# Changing a minibinder against the Sporocytophaga Cap12/Pycsar TIR domain

A loop phenylalanine, with binder side chains gathered around it, was the landmark of this site on the target, a CD-NTase-associated protein 12/Pycsar effector protein TIR domain-containing protein from Sporocytophaga. All structures and binding effects described here came from a prediction model, with none measured at the bench.

Target sequence: MNTLIFFSISSGENFQYENTLLSSLKEQLTITTFFDFDNHSEGILFGYFSRILEENKKEDQNTMVIIEASESTTKGVIPFCETLLKSKDYVKAILIGEHAIVEKMLASLKSFNKVKNPDAQDLIALIQSSISNESASR

Starting 85-residue binder: MSEFMRRYGVSEEELREALRELKREYREGKYPTKEEKQRLKKDIVRLINFLSPEVTVREIKEPSREEVERKYPVVAPFIFLFRSI

A model of the two together, with the target as the first chain:
């Protein structure tokens, strides 16, 4: 596994340019490919999300998907989950926070973890544990 | 062309077209609020950083324009978009 995708869900009313948690992941993880976007992102970024998943599936590679849900807003969430599920056997997902639609749509993933309010070290440990427990059953 | 562009089947022409479309939307006032412009700017930076990982927009703060244009010919026209904001 060499790809981490970070997807943020927010209302967009209090836009923040920087994401400290994502920066910590990039600094401390040995993953070579990072891609981030959010539920308000331009459609071209959703297109690259789909392309990354499709290419990793073709290469028999897992993708780690981190979902940071600060709010229960639904904009962009269904298209994100539908795209993710096209490669569901190659996706490991971690939901930070709570989001009913994400939880319902991604329930069929073999590796779907939920965590509430992790600090960066807790999240890094969970990601590393998920990578170490990677099944050879692919 | 970066290794990531090759891996994901992205040509330099395709990258230029994608960045040009985002730049056009930014300049044409399609997103009139400061926050909407910053969201679009963030997406442009995300795309550049993903497809050209040897270039981090934050790391180009001090280099001369000539140096940036020489080292990063595909993304240089779009990096300087941020300095005009």
């Amino acid at each position: 596994m060499n790809t981490l995708i970070f997807f943020s869900i927010s209302s967009g009313e209090n836009f923040q340019y920087e994401n400290t948690l994502l920066s910590s992941l990039k600094e401390q993880l040995t993953i070579t490919t990072f891609f981030d976007f959010d539920n308000h992102s331009e459609g071209i970024l959703f297109g690259y999300f789909s392309r990354i998943l499709e290419e990793n599936k073709k290469e028999d590679q897992n993708t780690m998907v981190i979902i940071e849900a600060s709010e229960s807003t639904t904009k962009g969430v269904i298209p994100f989950c539908e795209t993710l599920l096209k490669s569901k056997d190659y996706v490991k997902a971690i939901l930070i926070g709570e989001h009913a639609i994400v939880e319902k749509m991604l329930a069929s993933l073999k590796s779907f973890n939920k965590v509430k309010n992790p600090d960066a070290q807790d999240l890094i440990a969970l990601i590393q544990s998920s990578i170490s427990n990677e099944s050879a059953s692919r | 062309m970066s290794e990531f562009m090759r891996r994901y089947g992205v040509s330099e022409e395709e990258l230029r077209e994608a960045l040009r479309e985002l730049k056009r939307e930014y300049r044409e006032g399609k997103y009139p609020t400061k926050e909407e412009k910053q969201r679009l700017k963030k997406d442009i930076v995300r795309l550049i950083n993903f497809l050209s990982p040897e270039v981090t927009v934050r790391e180009i703060k001090e280099p001369s324009r000539e140096e940036v244009e020489r080292k990063y010919p595909v993304v240089a026209p779009f990096i300087f978009l941020f300095r005009s904001i």

The binder's third helix ran from that landmark, target Phe15, past an acidic patch (Asp36, Asp38, Glu42) to a hydrophobic one (Phe35, Tyr48, Ile52). Its first two helices also reached the target helix bearing Tyr48 and Ile52. Each mutant was built from and compared with the parent, meaning the best design up to that point. All changes were in the binder.

## Leu40→Asn

Leu40, in the third helix, rested against target Glu42. The change was predicted to be strongly beneficial, and this mutant became the parent. Asn40 only grazed Glu42, and a few contacts elsewhere disappeared. A polar side chain may have suited the nearby carboxylate in this background, but the contacts did not explain the gain.

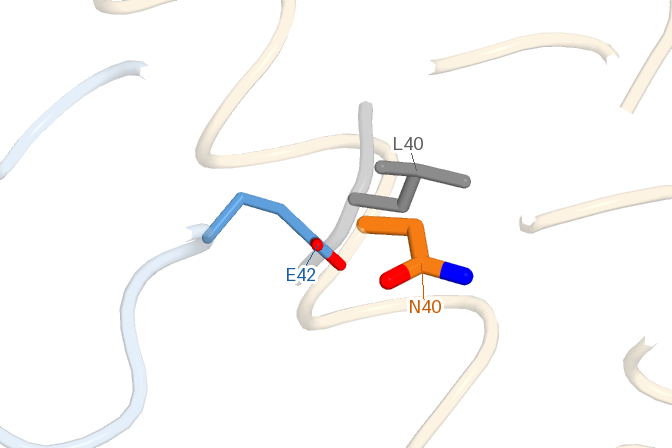
Leu40→Asn beside target Glu42, with the old side chain in gray, the new one in orange and target residues in blue. Only one of the repeated predictions is pictured each time, with dashes for its possible hydrogen bonds; only those that persist from model to model count as bonds in the text.

## Lys61→Gln

Lys61, in the fourth helix, lay against target Tyr17. Predicted affinity was much lower with glutamine, which kept no stable contact with the target. Lysine's long, positively charged side chain probably suited the aromatic ring better than a shorter, neutral amide.

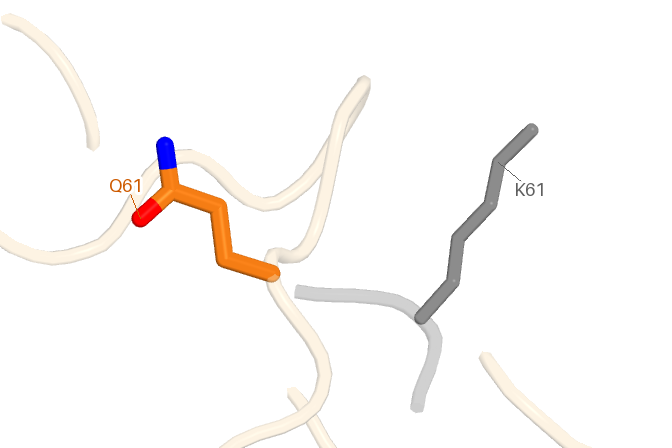
Lys61→Gln, with the old binder superimposed on the new pose and no target residue near enough to draw.

## Ala18→Val, Glu35→Lys and Asn40→Leu

These binder residues only brushed target Ile44, Phe15 and Glu42, respectively. The mutant ranked far worse. Yet Val18 packed against Ile44, Leu40 against Glu42, and Lys35 against Phe15 while hydrogen-bonding to the backbone of target Glu13. The added contacts offered no explanation for the drop.

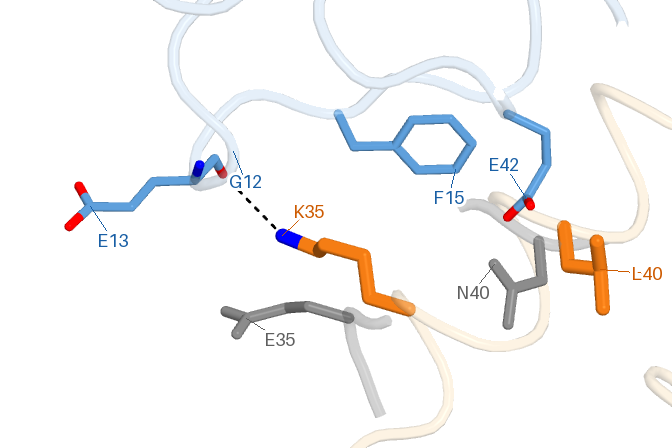
Glu35→Lys and Asn40→Leu with target Gly12, Glu13, Phe15 and Glu42.

## Gln38→Glu

Gln38, in the third helix, leaned on target Phe15. Swapping its amide for a carboxylate was predicted to weaken binding greatly. The model could not place the binder reliably, so there were no new contacts to inspect. This parent may have accommodated the extra negative charge poorly.

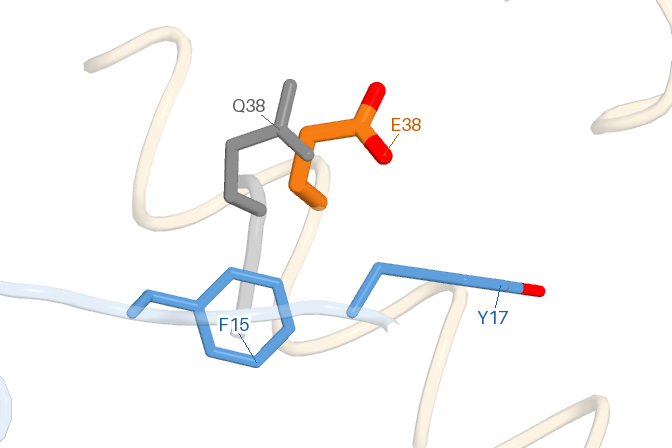
Gln38→Glu near target Phe15 and Tyr17.

## Tyr8→Phe, Ala18→Val and Glu35→Lys

Tyr8, in the first helix, sat against target Thr33, Ile52 and Glu55, while Ala18 and Glu35 skimmed target Ile44 and Phe15. The combination was predicted to be highly deleterious. Its binding mode was uncertain, and no single change could be blamed.

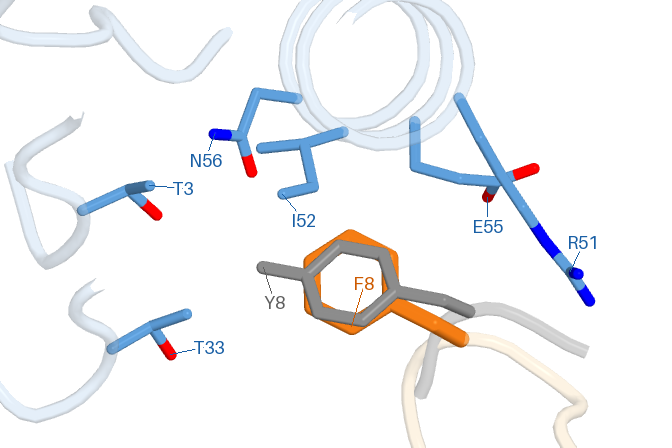
Tyr8→Phe among target Thr3, Thr33, Arg51, Ile52, Glu55 and Asn56.

## Tyr8→Phe

Here the only change removed the hydroxyl from the ring lying on target Thr33, Ile52 and Glu55. This mutant ranked far below the parent. Phe8 kept the same packing, and its backbone hydrogen-bonded to target Arg51. The hydroxyl had no evident partner to lose, so the contacts left the result unexplained.

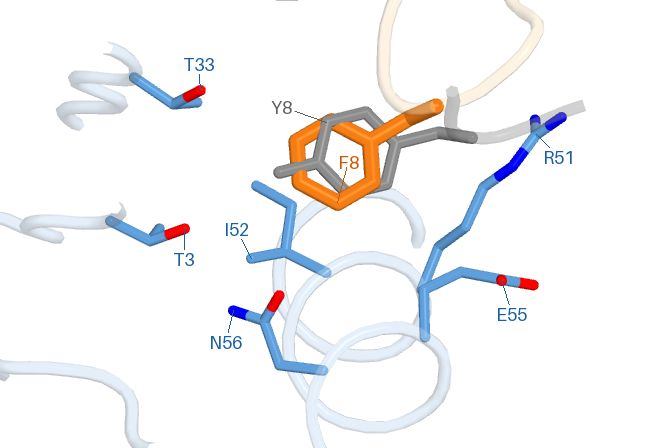
Tyr8→Phe with target Thr33, Ile52, Glu55 and their neighbors.

## Arg7→His, Glu14→Lys and Glu35→Leu

Binder Arg7 hydrogen-bonded to target Asn56, binder Glu14 formed a salt bridge with target Arg51, and Glu35 grazed target Phe15. Predicted affinity fell sharply, and no dependable pose emerged. Lys14 would have put a positive charge opposite Arg51, a plausible cause, although the other changes could have contributed.

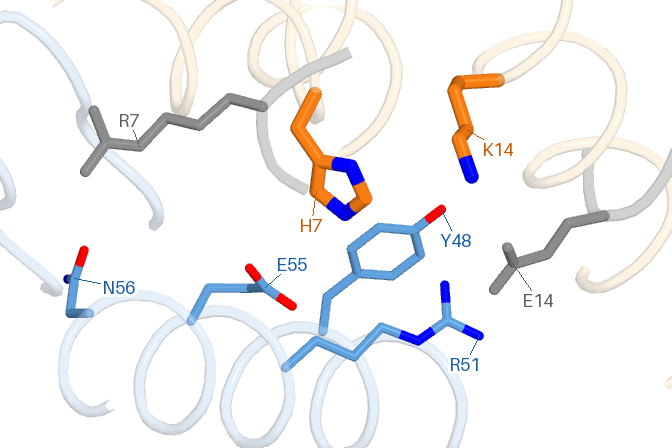
Arg7→His and Glu14→Lys near target Tyr48, Arg51, Glu55 and Asn56.

## Tyr8→His

Histidine replaced the tyrosine that covered target Thr33, Ile52 and Glu55. It was predicted to weaken binding considerably, and the binder's position became uncertain. The smaller, more polar ring may have been a poor cover for Ile52.

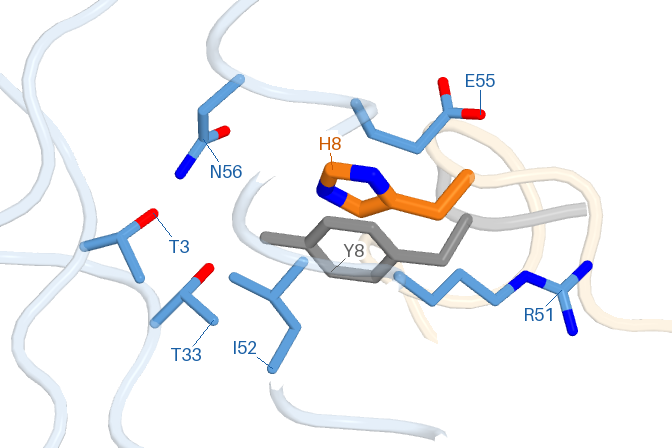
Tyr8→His facing target Thr33, Ile52, Glu55 and surrounding residues.

## Val10→Ala, Gln38→Asn and Arg39→Asn

Val10, in a binder loop, touched target Tyr48. Gln38 and Arg39 both met target Phe15, and Arg39 also lay against target His40 and hydrogen-bonded to the Gly12 backbone. The mutant ranked much worse and had no trustworthy pose. Every replacement was shorter, so lost reach was a reasonable guess.

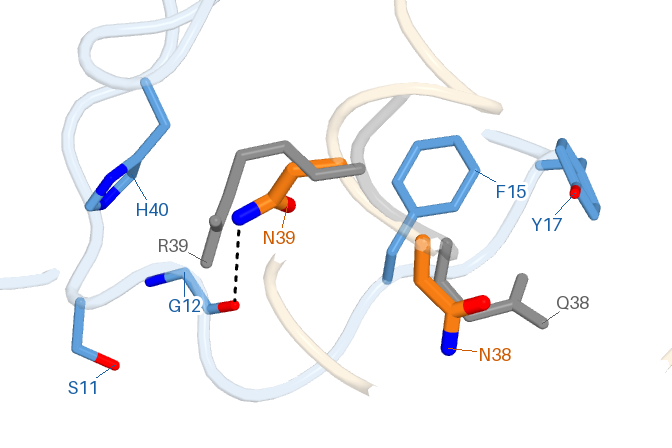
Arg39→Asn and Gln38→Asn near target Ser11, Gly12, Phe15, Tyr17 and His40.

## Arg46→Ala, Lys61→Arg and Phe82→Leu

Arg46, in the third helix, formed salt bridges with target Asp36 and Asp38, hydrogen-bonded to Ser41 and packed against Phe37 and Leu45. Binder Lys61 and Phe82 both touched target Tyr17. These changes were predicted to be strongly deleterious, leaving no reliable placement. Losing the positive partner of the aspartates was the obvious suspect, but it was never tested alone.

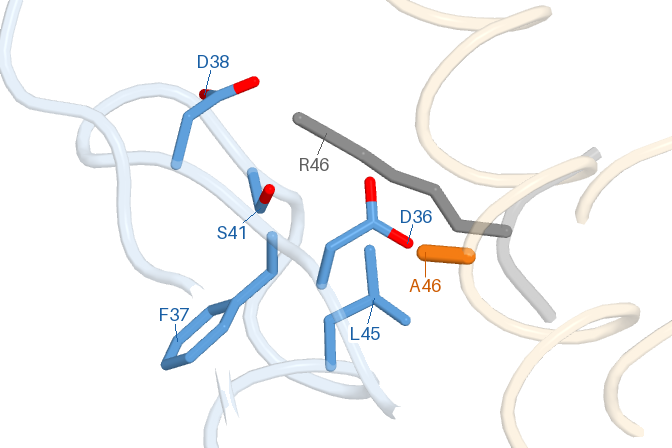
Arg46→Ala with target Asp36, Phe37, Asp38, Ser41 and Leu45.

## Arg7→Ala, Lys41→Gln and Val45→Thr

Arg7 hydrogen-bonded to target Asn56. In the third helix, Val45 packed against target Tyr17, which Lys41 only just reached. Predicted affinity was far lower, and the model did not settle on a complex. Alanine could not supply the arginine's hydrogen bond, and threonine put a hydroxyl into a nonpolar contact, so either might have mattered.

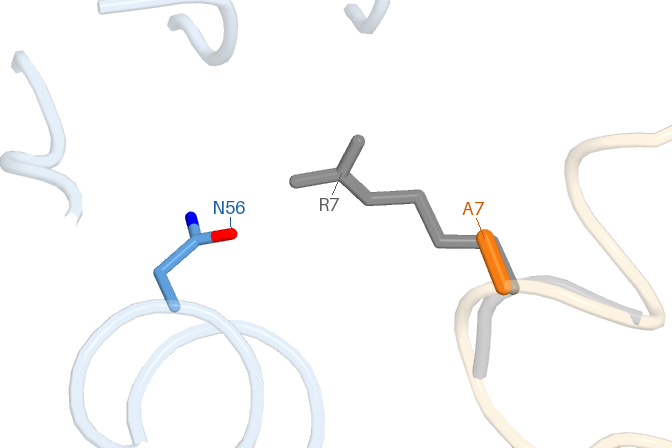
Arg7→Ala beside target Asn56.

## Lys42→Tyr

Binder Lys42 lay along target Phe15 and Tyr17 and hydrogen-bonded to the Gln16 backbone. With tyrosine, the mutant ranked far worse and could not be positioned with confidence. A bulky, rigid ring probably could not imitate a flexible chain that passed the aromatics and delivered an amine to the backbone.

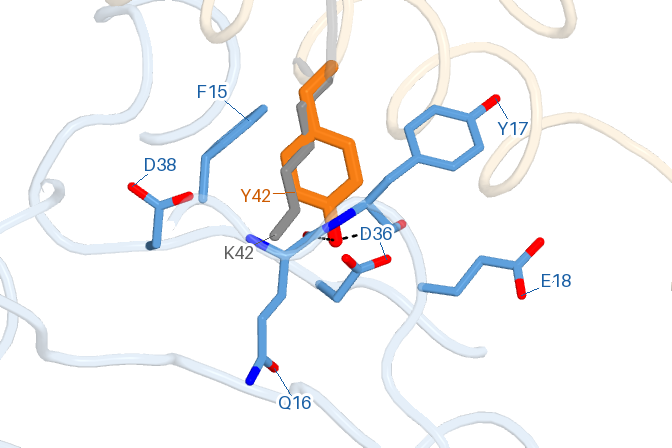
Lys42→Tyr near target Phe15, Gln16, Tyr17, Glu18, Asp36 and Asp38.

## Tyr8→Leu

This change put an aliphatic side chain where the ring met target Thr33, Ile52 and Glu55. It was predicted to be very deleterious, and the resulting pose was unreliable. Leucine may have lacked the reach and flat surface to span the patch, though even phenylalanine had not sufficed in this parent.

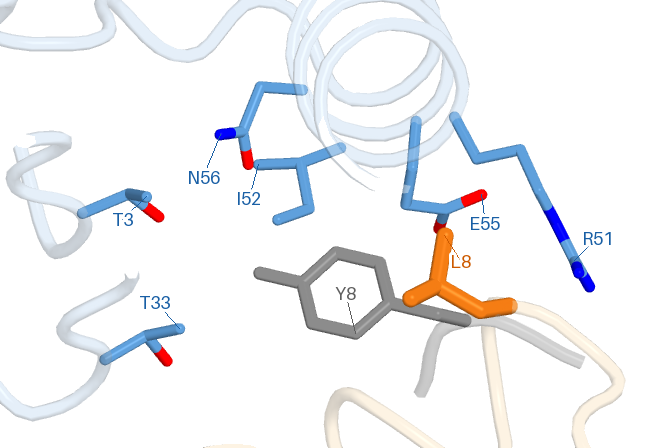
Tyr8→Leu opposite target Thr33, Ile52, Glu55 and nearby residues.

## Tyr8→Phe, Ala18→Val and Gln38→Glu

Tyr8 packed against target Thr33, Ile52 and Glu55, Ala18 hardly reached target Ile44, and Gln38 rested on target Phe15. Together, the changes were predicted to strengthen binding greatly, and this mutant became the parent.

Phe8 retained the ring's contacts, Val18 packed against Ile44, and Glu38 added a hydrogen bond to target Tyr17 while staying on Phe15. Binder Glu14 gained packing and a hydrogen bond with target Tyr48, although Arg46 lost its bond to target Ser41. Since Phe8 and Glu38 had each ranked far worse alone, and Val18 had appeared only in poorer mutants, the benefit seemed to depend on the combination.

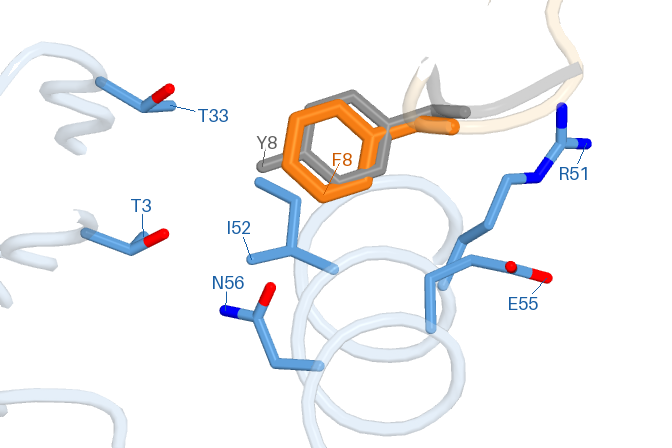
Tyr8→Phe amid target Thr3, Thr33, Arg51, Ile52, Glu55 and Asn56.

## Phe8→Tyr, Asn40→Leu and Leu51→Ile

Phe8 lay on target Thr33, Ile52 and Glu55, whereas binder Asn40 and Leu51 had no persistent target contact in this parent. The mutant ranked much worse, with no credible pose. Restoring Tyr8 may have upset the preceding combination, or β-branched isoleucine may have strained the third helix. The effects could not be separated.

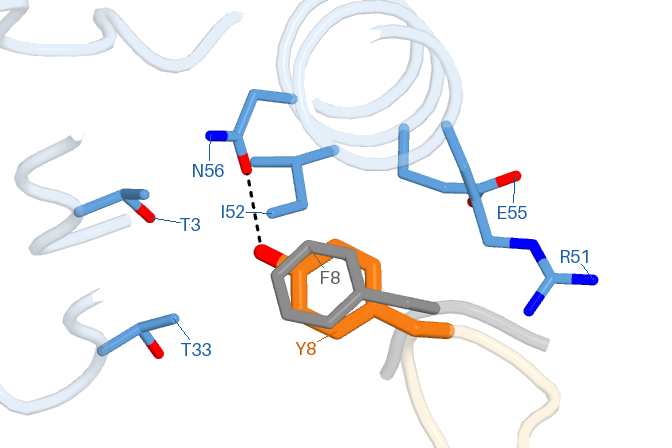
Phe8→Tyr with target Thr33, Ile52, Glu55 and adjacent residues.

## Phe4→Gln, Asp43→Leu and Phe50→Asn

Binder Phe4 touched target Thr33, and Phe50 packed against target Phe35, Tyr48 and Ile52. Asp43 hydrogen-bonded to target Ser41 and touched Leu45, close to the like-charged Asp38. Predicted affinity dropped steeply, and the binder's placement was in doubt. Making both rings polar while making a hydrogen-bonding residue nonpolar probably mismatched several parts of the site.

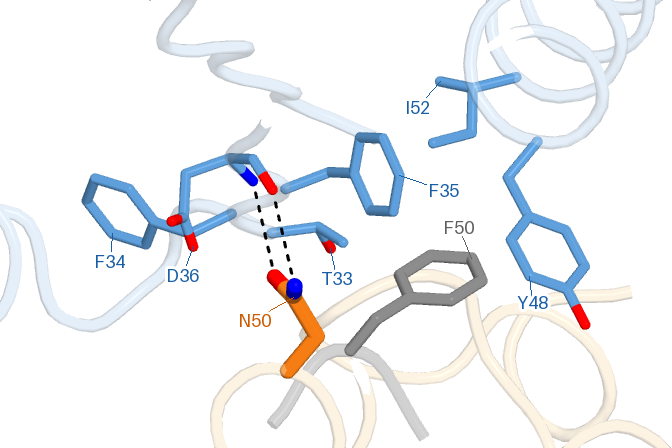
Phe50→Asn near target Thr33, Phe34, Phe35, Asp36, Tyr48 and Ile52.

## Glu35→Lys, Asn40→Leu and Phe80→Val

Glu35 now rested on target Phe15, while binder Asn40 and Phe80 had no lasting contact with the target. The set was predicted to be beneficial, and this mutant became the parent.

Lys35 stayed on Phe15 and formed a salt bridge with target Glu13. Leu40 packed against target Glu42, which also gained a hydrogen bond from binder Tyr31, and Val80 made no stable target contact. Charge pairing may have helped, but Lys35 and Leu40 had both appeared in much poorer mutants, so no change could take individual credit.

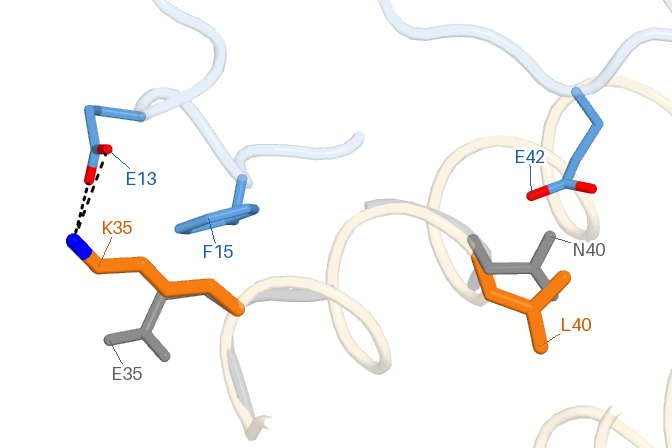
Glu35→Lys and Asn40→Leu with target Glu13, Phe15 and Glu42.

## Asp43→Ala

Binder Asp43 hydrogen-bonded to target Ser41 and the Glu42 backbone and touched Leu45, while sitting near the negative charges of target Asp38 and Glu42. Alanine was predicted to weaken binding severely. It only skimmed Glu42 and Leu45, and binder Arg39, Leu40 and Arg46 lost their contacts with target Gly12, Glu42 and Ser41, respectively. The aspartate's hydrogen bonds and packing apparently outweighed any repulsion.

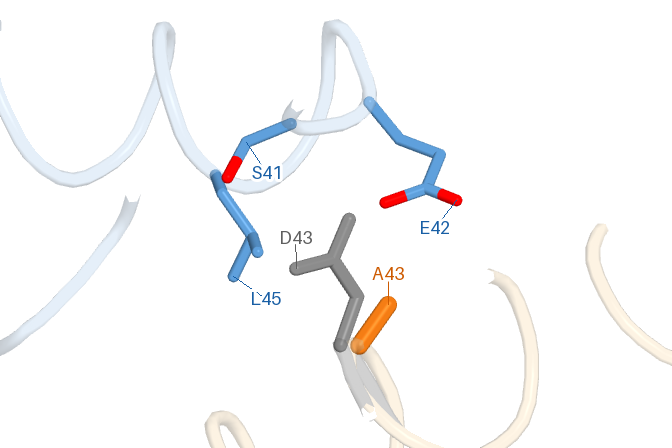
Asp43→Ala beside target Ser41, Glu42 and Leu45.

## The final design

The best design was the mutant made with Glu35→Lys, Asn40→Leu and Phe80→Val. It ranked far better than the start and had a confidently predicted interface. Overall it carried Tyr8→Phe, Ala18→Val, Glu35→Lys, Gln38→Glu and Phe80→Val, with position 40 back at leucine.

Final sequence: MSEFMRRFGVSEEELREVLRELKREYREGKYPTKKEKERLKKDIVRLINFLSPEVTVREIKEPSREEVERKYPVVAPFIVLFRSI

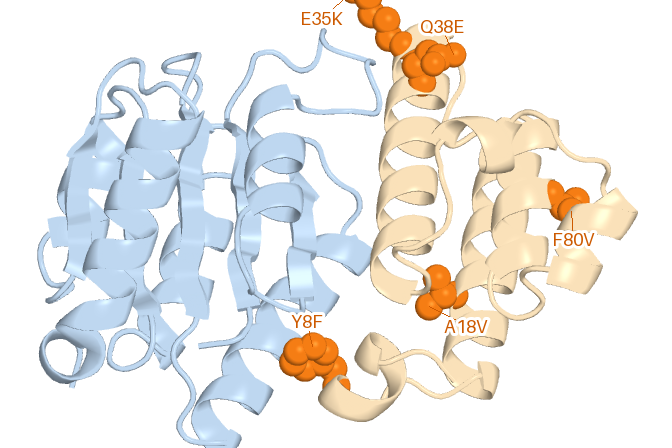
The whole final complex, with the target in pale blue, the binder in pale orange and side chains that differ from the start as orange spheres.

## What this target wants from a binder

Around target Phe15 and Tyr17, the predictions favored long side chains that could lie along the rings and end in polar groups. Single changes supported binder Lys42 and Lys61 directly. Lys35, Glu38 and Arg39 also met Phe15, while Val45 and Phe82 gave Tyr17 nonpolar packing.

At the acidic patch, the favored arrangement had binder Arg46 pairing with target Asp36 and Asp38, and binder Asp43 hydrogen-bonding to target Ser41 and the Glu42 backbone. Position 40 took asparagine or leucine, depending on the background.

Along the target helix, the best-ranked design placed an aromatic ring at binder position 8 over Ile52, Val10 and Leu47 on Tyr48, Val18 on Ile44, and Glu14 opposite Arg51. Binder Phe4 and Phe50 covered the neighboring target strand at Thr33 and Phe35.

The predictions disfavored histidine or leucine at binder position 8, tyrosine at 42, glutamine at 61, and trimming Asp43 to alanine to escape like charges. Mutants that removed Arg7, Arg39, Arg46 or Phe50, or reversed the charge of Glu14, also ranked far worse, though each carried other changes. Phe8, Val18 and Glu38 were favored as a set and should not be assumed to help individually.